A nanobody against a Clostridioides difficile DUF4250 protein, mutation by mutation

A glutamate sits on a short strand between helices, and our starting nanobody meets it with a salt bridge, a hydrogen bond and a ring of aromatic side chains. It belongs to our target, a DUF4250 domain-containing protein from Clostridioides difficile. Every structure and outcome here is a computational prediction, and nothing has been measured in an assay.

The target's sequence is MDRYTFDNLPIKEQIQYINNKLLEGNTLTNTCKDIGIGRTTIRNRFKQHGYEFNPTKKLYISIIEVVELESSSKVVRATLAMTIL

The starting nanobody is EVQLVESGGGLVQAGGSLRLFCAASGFTSSNSPTAWLRQAPGKRREWVALIWDDGKLSYADSVKDRFTISRDNAKNTVSLQMNSLKPEDTAIYFCARRLPGYRYLWGQGTQVTVSS

This is the structural model for those sequences.
């Protein structure tokens, strides 16, 4: 996909395109090179929309998705931390 | 232990302003990414605003230019200034802070009600 076409996609479609390339086994570096966009530009653009690269899942994931999928995050905060100390 | 407590919610008339606070305690780092989320009755939780570890700011389109997120490292707090409030801003507001391992901790939330 060329740079102009990519830049004119809605942001969620840009993120989906990058994530699909990563899932196919492409590196972020090669994917960005093929589009003609910098990795820092991608990172900053996606951060502006609440997405960041998750190194465990190796994909760009929104904070909302992480919070919804990590239901146990509430359970860890007060009670378990106090007990463990 | 790590704990987040949201405060500053309340009842306000449309067009009014309100300031929310997210206080973090029990951890030494003050620069972890912190977000404000909200959930209205019968709706999915949505992202509102985010302050990143490098200080960059992000806003949902629905609140851009009306809401301002800021961080006070000395007090280990993140705040959300909400101006020009609308009835559709009515929701429980949560703050969420990134923990190691890309997990997030959130508080109990604070109710914001905007009357017409």
């Amino acid at each position: 996909m060329d740079r102009y076409t990519f830049d004119n996609l809605p942001i969620k479609e840009q993120i989906q395109y990058i994530n699909n390339k990563l899932l196919e086994g492409n590196t972020l570096t090669n994917t960005c090179k093929d589009i003609g966009i910098g990795r820092t530009t991608i990172r900053n653009r996606f951060k502006q929309h609440g997405y960041e690269f998750n190194p465990t899942k190796k994909l760009y994931i929104s904070i909302i998705e992480v919070v919804e999928l990590e239901s146990s995050s509430k359970v860890v905060r007060a009670t378990l931390a106090m007990t463990i100390l | 232990e790590v704990q987040l407590v949201e405060s500053g919610g309340g009842l306000v008339q449309a067009g009014g302003s309100l300031r929310l606070f997210c206080a973090a305690s029990g951890f030494t780092s003050s620069n972890s990414p912190t977000a404000w989320l909200r959930q209205a009755p019968g709706k999915r939780r949505e992202w509102v605003a985010l302050i990143w570890d490098d200080g960059k700011l992000s806003y949902a389109d629905s609140v851009k230019d009306r809401f301002t997120i800021s961080r006070d490292n000395a007090k280990n707090t993140v705040s959300l200034q909400m101006n020009s409030l609308k009835p559709e801003d009515t929701a429980i507001y949560f703050c969420a802070r990134r923990l190691p391992g890309y997990r997030y901790l959130w508080g109990q939330g604070t109710q914001v009600t905007v009357s017409s």

Numbering runs sequentially along each chain, with no antibody scheme. The glutamate is target E52. On one side lies a helix carrying target K47 and Q48, and on the other a helix carrying I63, V66 and V67. Each design is made from the best so far, the incumbent, and its mutations carry forward only if it takes over.

We begin in CDR3 with A96G+Y104L. Binder A96 grazes target V67, while binder Y104 hydrogen-bonds to target E52 and lies against I63, V66 and V67. The design scores below the incumbent. It yields no reliable binding mode, perhaps because leucine lacks tyrosine's reach and hydroxyl, though glycine could also loosen the loop.

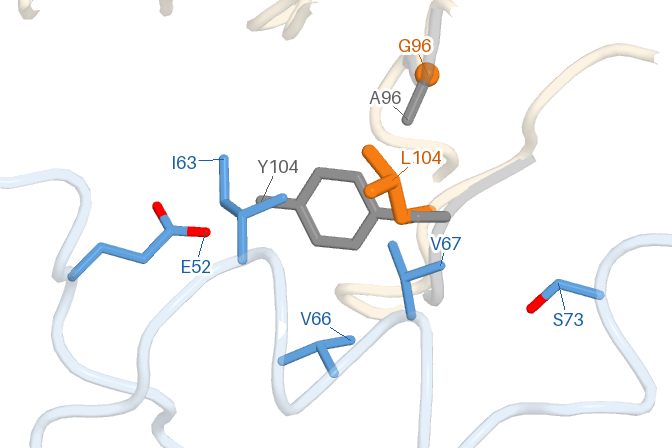
A96G+Y104L is overlaid on the earlier pose, with old side chains gray, new ones orange, and target E52, I63, V66 and V67 blue. The close-ups each come from a single predicted structure, whose polar contacts are dashed; the text follows the consensus of the predictions, so the two can differ.

A35V+Y104N changes the same tyrosine along with CDR1's A35, which touches target I63. This also scores below the incumbent, with no dependable placement. A short polar amide probably suits the hydrophobic helix face poorly, but the valine may contribute.

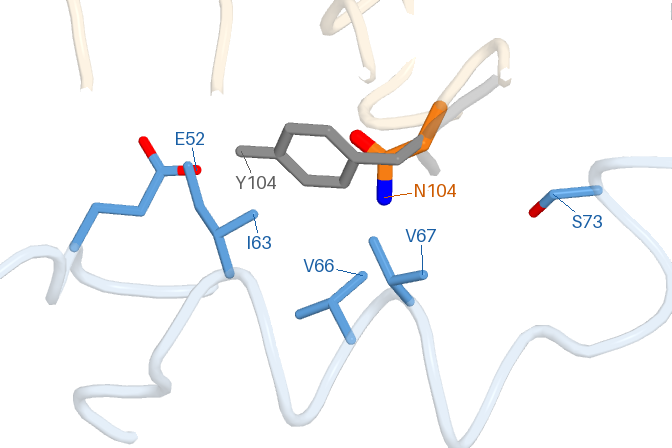
Y104N is overlaid on the earlier pose near target E52, I63, V66 and V67.

W52H alters the CDR2 tryptophan, which hydrogen-bonds to the backbone of target K47 and covers K47, G50 and E52. The score falls below the incumbent's. The complex is uncertain, and histidine is likely too small to cover that surface.

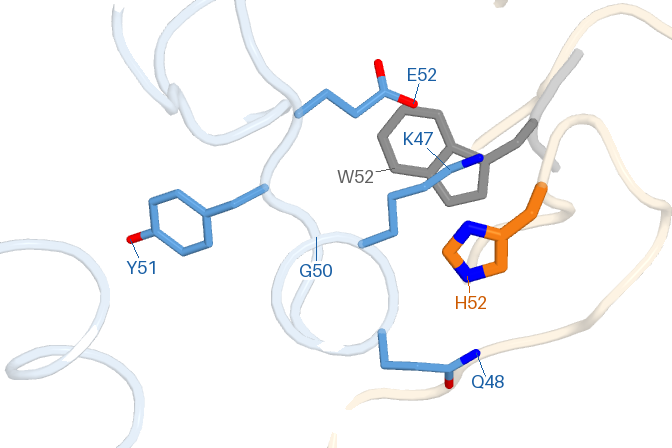
W52H is shown with target K47, G50 and E52.

L50M replaces a CDR2 leucine resting on target I63. It scores above the incumbent and takes its place. Methionine only brushes I63, but binder W47 now reaches that residue, while binder R103 loses its salt bridge to target E70. The flexible side chain may let its neighbours settle differently, though the contacts offer no clear explanation.

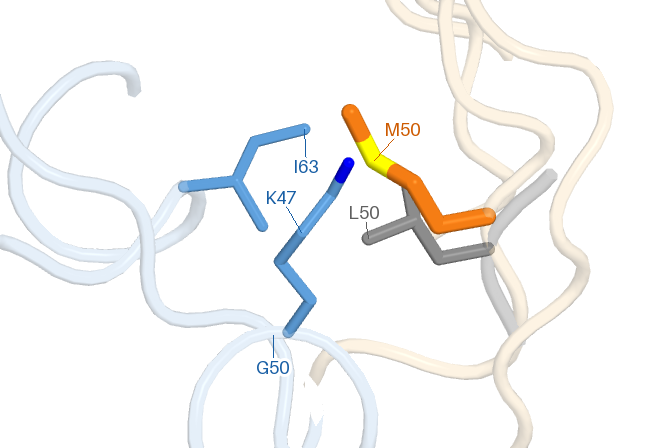
L50M appears beside target K47, G50 and I63.

In P33L+Y102H, the CDR1 proline has no lasting target contact, and the CDR3 tyrosine leans on target E52 and P55. The pair scores below the incumbent and cannot be placed with confidence. Losing proline's rigidity might reshape CDR1, but we cannot separate the mutations.

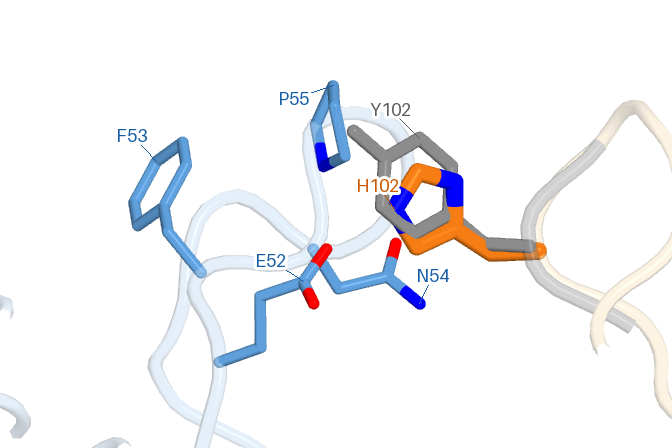
Y102H is overlaid on the earlier pose by target E52, F53, N54 and P55.

M50I+Y102H combines that same histidine with a change to the methionine grazing target I63. This scores far above the incumbent, and both mutations carry forward. Binder I50 sits against I63, and H102 hydrogen-bonds to the backbone of target F53 while touching N54 and P55. Binder W52 replaces W47 against I63, binder K56 meets target N44, and the R103 salt bridge returns. Firmer hydrophobic packing and the new hydrogen bond may both help, which casts suspicion on P33L in the previous design.

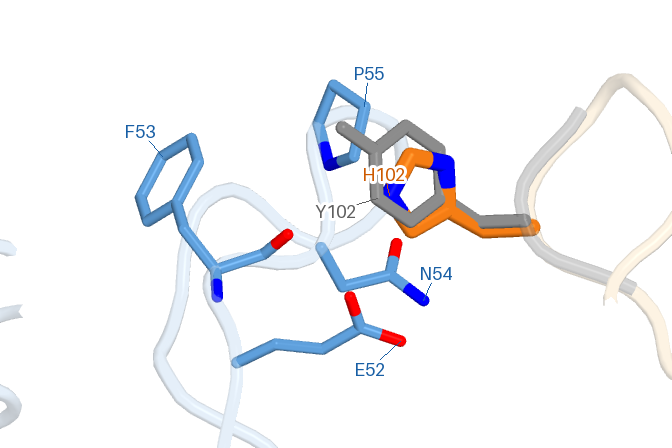
Y102H is shown with target E52, F53, N54 and P55, the old binder overlaid on the new pose.

I50T+L57Y changes the isoleucine on target I63 and a CDR2 leucine that skims target Q48. It lands far below the incumbent. Threonine still touches I63, but the tyrosine finds no steady partner. Binder K56 leaves target N44, and framework R45 loses a salt bridge to target E68. A hydroxyl beside I63 may be costly, although either mutation could be responsible.

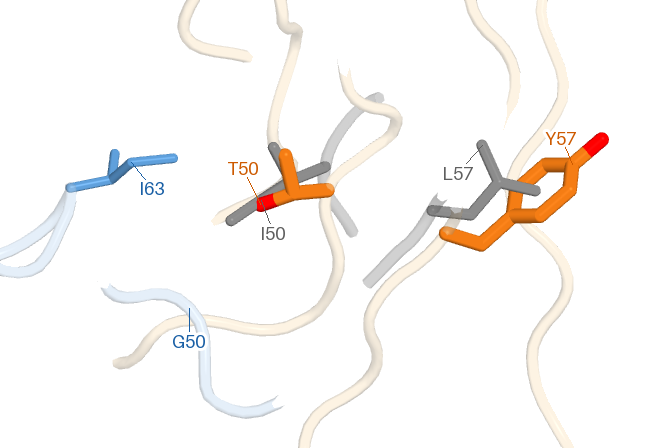
I50T+L57Y is shown with target G50 and I63.

W52L returns to the tryptophan, now spanning target K47, G50, E52 and I63. The design scores far below the incumbent, without a trustworthy structure. Since neither histidine nor leucine substitutes, the broad indole ring itself seems to matter.

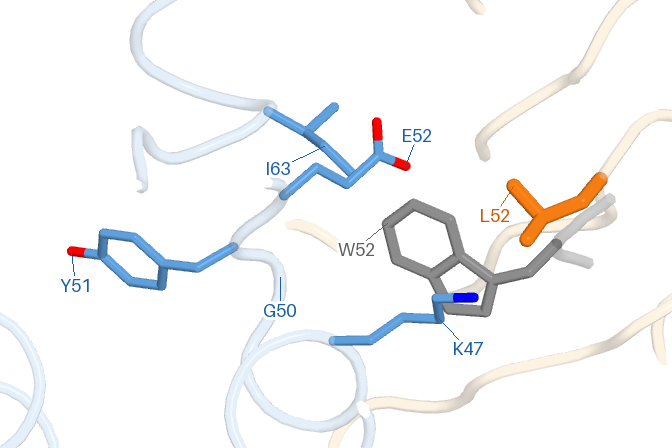
W52L appears among target K47, G50, E52 and I63.

Y104E replaces the tyrosine that links target E52 to the hydrophobic helix face, and whose backbone here hydrogen-bonds to target E70. The result is far below the incumbent. No clear binding mode emerges, plausibly because a carboxylate is unwelcome between acidic residues and against nonpolar ones.

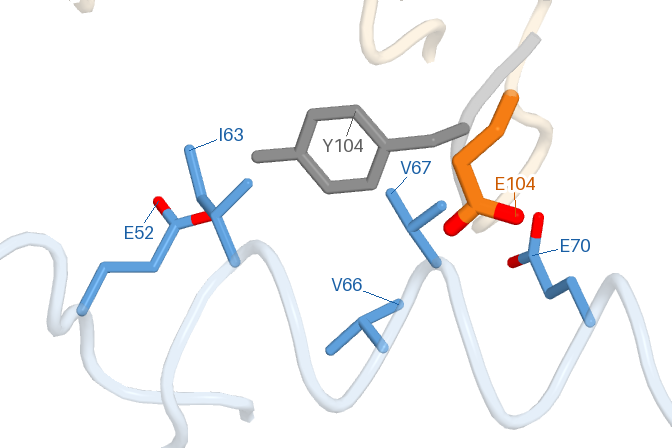
Y104E is overlaid on the earlier pose near target E52, I63, V66, V67 and E70.

H102Y+Y104R changes that tyrosine again and reverts the histidine bonded to target F53's backbone. It scores far below the incumbent, and its placement is unresolved. Both side-chain hydrogen bonds to the target strand may be forfeited.

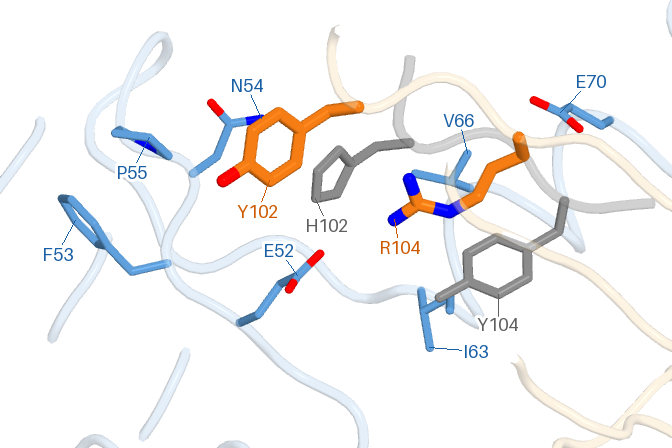
H102Y+Y104R is shown with target E52, F53, P55, I63 and V66.

D53Y+L57M alters CDR2 residues that only graze target K47 and Q48, respectively. The score drops far below the incumbent's, with no reliable complex. Such light contacts do not explain the loss, so an effect on loop shape is possible.

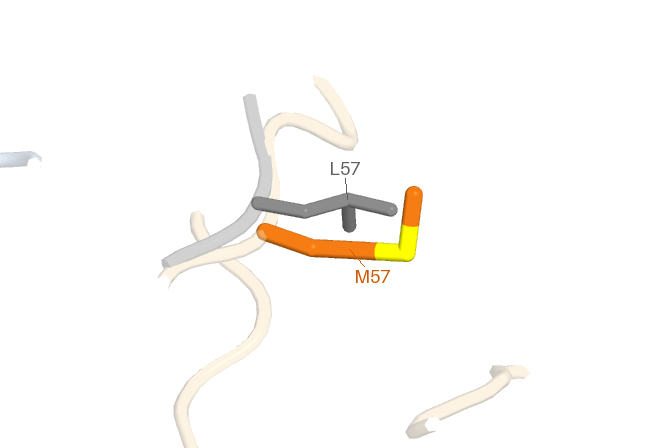
L57M is shown with no target residue close enough to draw.

L57W+R103V changes the leucine near target Q48 and the CDR3 arginine that lies against target E70 and pairs with its charge. This design scores far below the incumbent. There is no dependable structure to inspect, and either tryptophan's bulk or valine's branching could disturb its loop.

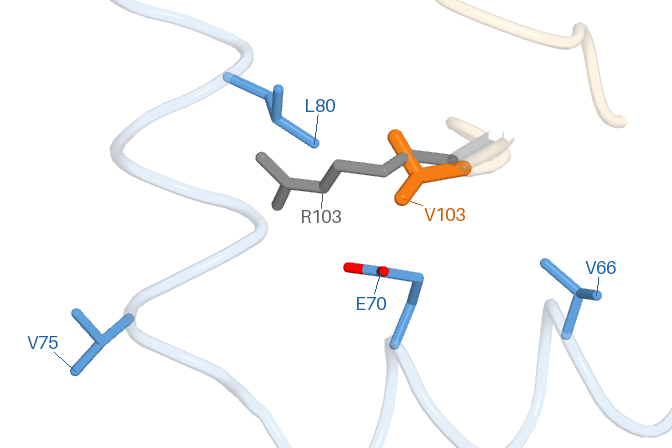
R103V appears with target V66, E70, V75 and L80.

D53N+R103Y replaces that arginine and the aspartate at the edge of target K47. It too comes in far below the incumbent. Asparagine still grazes K47, and tyrosine touches E70 without a salt bridge. Binder W47 replaces W52 on target I63, binder R45 loses its bridge to target E68, and binder H102 leaves target N54. These scattered changes suggest that the whole interface shifts.

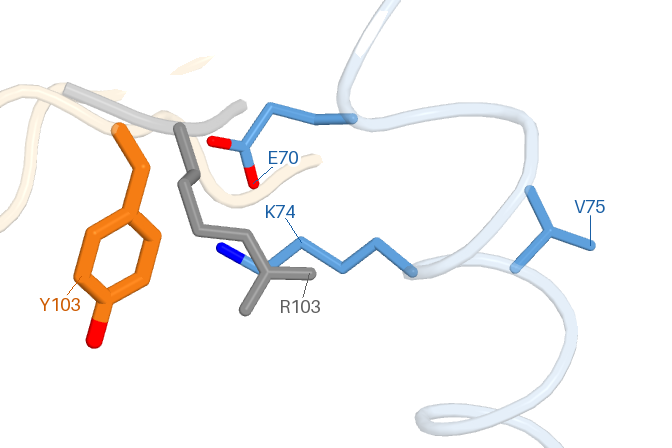
R103Y is shown beside target E70, K74 and V75.

Y104R now comes alone, removing the tyrosine from target E52, I63, V66 and V67. It scores far below the incumbent and has no convincing placement. Arginine could in principle pair with E52, so charge apparently cannot replace the ring's fit.

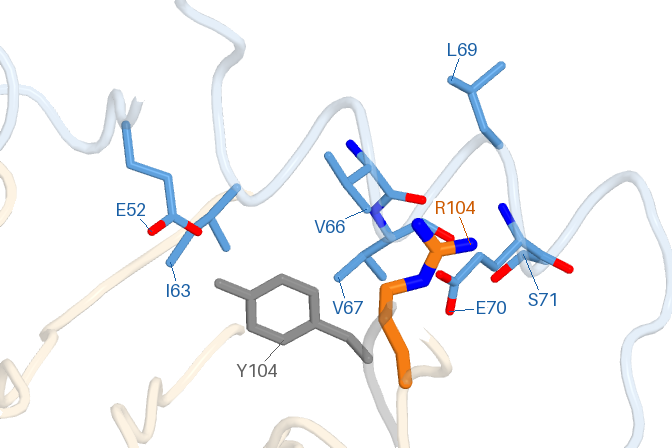
Y104R is overlaid on the earlier pose near target E52, I63, V66, V67 and E70.

S58Q lengthens a CDR2 serine that hydrogen-bonds to target K47's backbone and touches Q48. The design falls far below the incumbent. Its structure is uncertain, but so close an approach to the backbone probably leaves no room for glutamine.

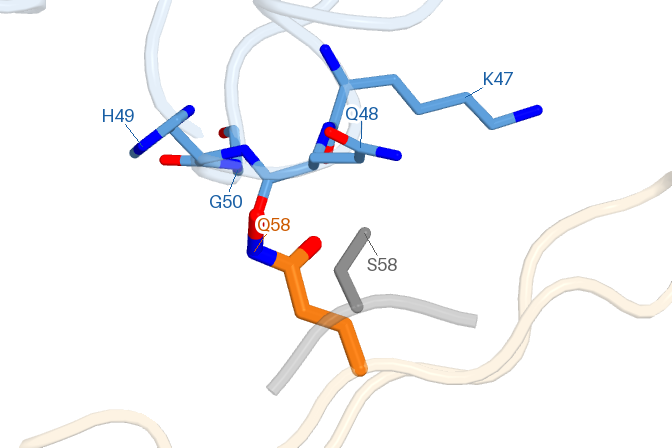
S58Q appears with target K47, Q48, H49 and G50.

R98I replaces the CDR3 arginine that forms a salt bridge with target E52. The score is far below the incumbent's, and no firm binding mode remains. Isoleucine would likely leave the enclosed glutamate without a countercharge.

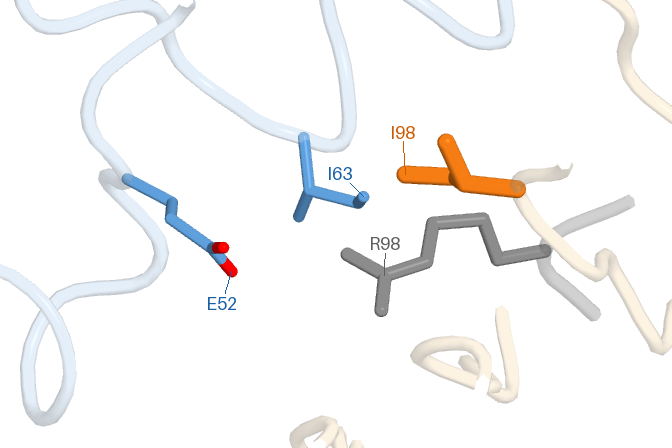
R98I is shown with target E52 and I63.

K56L+R103S changes the CDR2 lysine touching target N44 and the arginine paired with target E70. It scores above the incumbent, and both mutations are kept. Leucine rests on target N44 and K47, while serine hardly reaches E70. Binder R45 gains target V67, and binder H102 slips off target N54. Leucine may help by removing a positive charge near K47 and lying along its aliphatic stem, though neither mutation is tested alone. The E70 salt bridge appears dispensable.

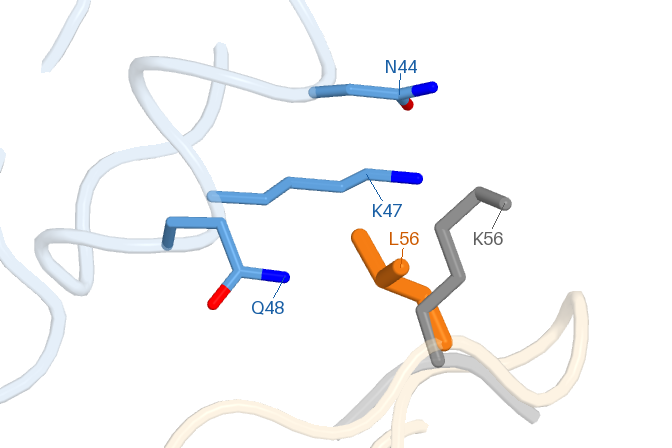
K56L appears beside target N44, K47 and Q48.

S58D revisits the serine that meets target Q48 and the backbone of K47. It scores far below the new incumbent, with no reliable placement. Aspartate is larger and cannot donate a hydrogen bond, so together with glutamine it suggests a tight spot suited to a small hydroxyl.

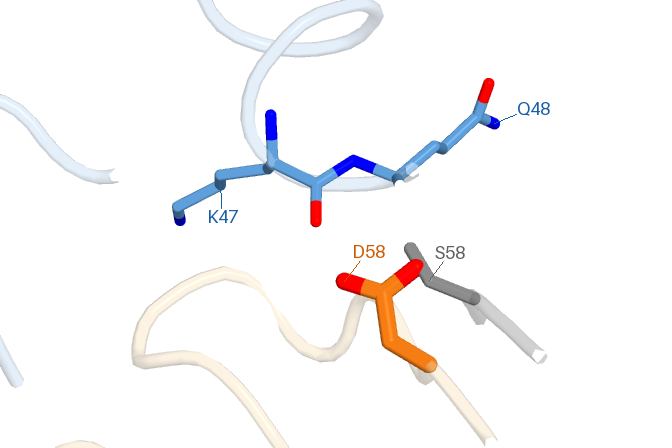
S58D is shown with target K47 and Q48.

D54E+Y104S extends the CDR2 aspartate paired with target K47 and shrinks the tyrosine between target E52 and the hydrophobic helix. The pair scores far below the incumbent, leaving the complex unresolved. Loss of the ring would fit the other results at 104, but the longer acid may also hurt.

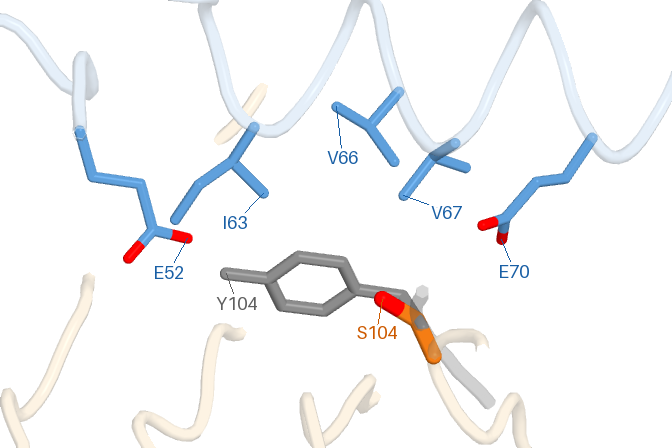
Y104S is overlaid on the earlier pose near target E52, I63, V66, V67 and E70.

The best design overall is therefore L50I+K56L+Y102H+R103S. It scores far above the start, and its interface is predicted with confidence.

Its sequence is EVQLVESGGGLVQAGGSLRLFCAASGFTSSNSPTAWLRQAPGKRREWVAIIWDDGLLSYADSVKDRFTISRDNAKNTVSLQMNSLKPEDTAIYFCARRLPGHSYLWGQGTQVTVSS

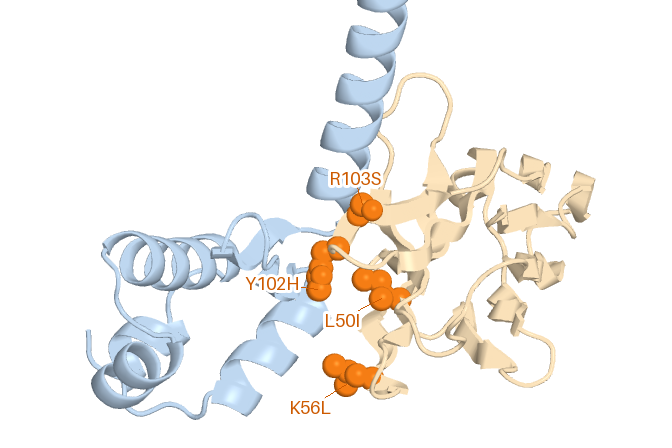
The final complex shows the target in pale blue and the binder in pale orange, with side chains that differ from the start as orange spheres.

So what does this target want? The predictions favor surrounding target E52 with an arginine at binder position 98, a tryptophan at 52, and a tyrosine at 104 whose ring also covers target I63, V66 and V67. They favor a small serine at 58 against the backbone of target K47. Single mutations support each of these choices.

With less certainty, because they arrive in pairs, the predictions favor binder isoleucine at 50 on target I63, histidine at 102 by target P55, leucine at 56 along target N44 and K47, and serine at 103. Binder D54 keeps its salt bridge to K47, and framework L37, R45, W47 and W106 line the target's helices, though none of these is probed alone.

What the predictions disfavor is replacing the aromatic rings at binder 52 and 104, removing the charge at 98, or enlarging 58. Even lightly engaged positions deserve caution, since every design that changes binder 53 or 57, always alongside another mutation, scores far below its incumbent.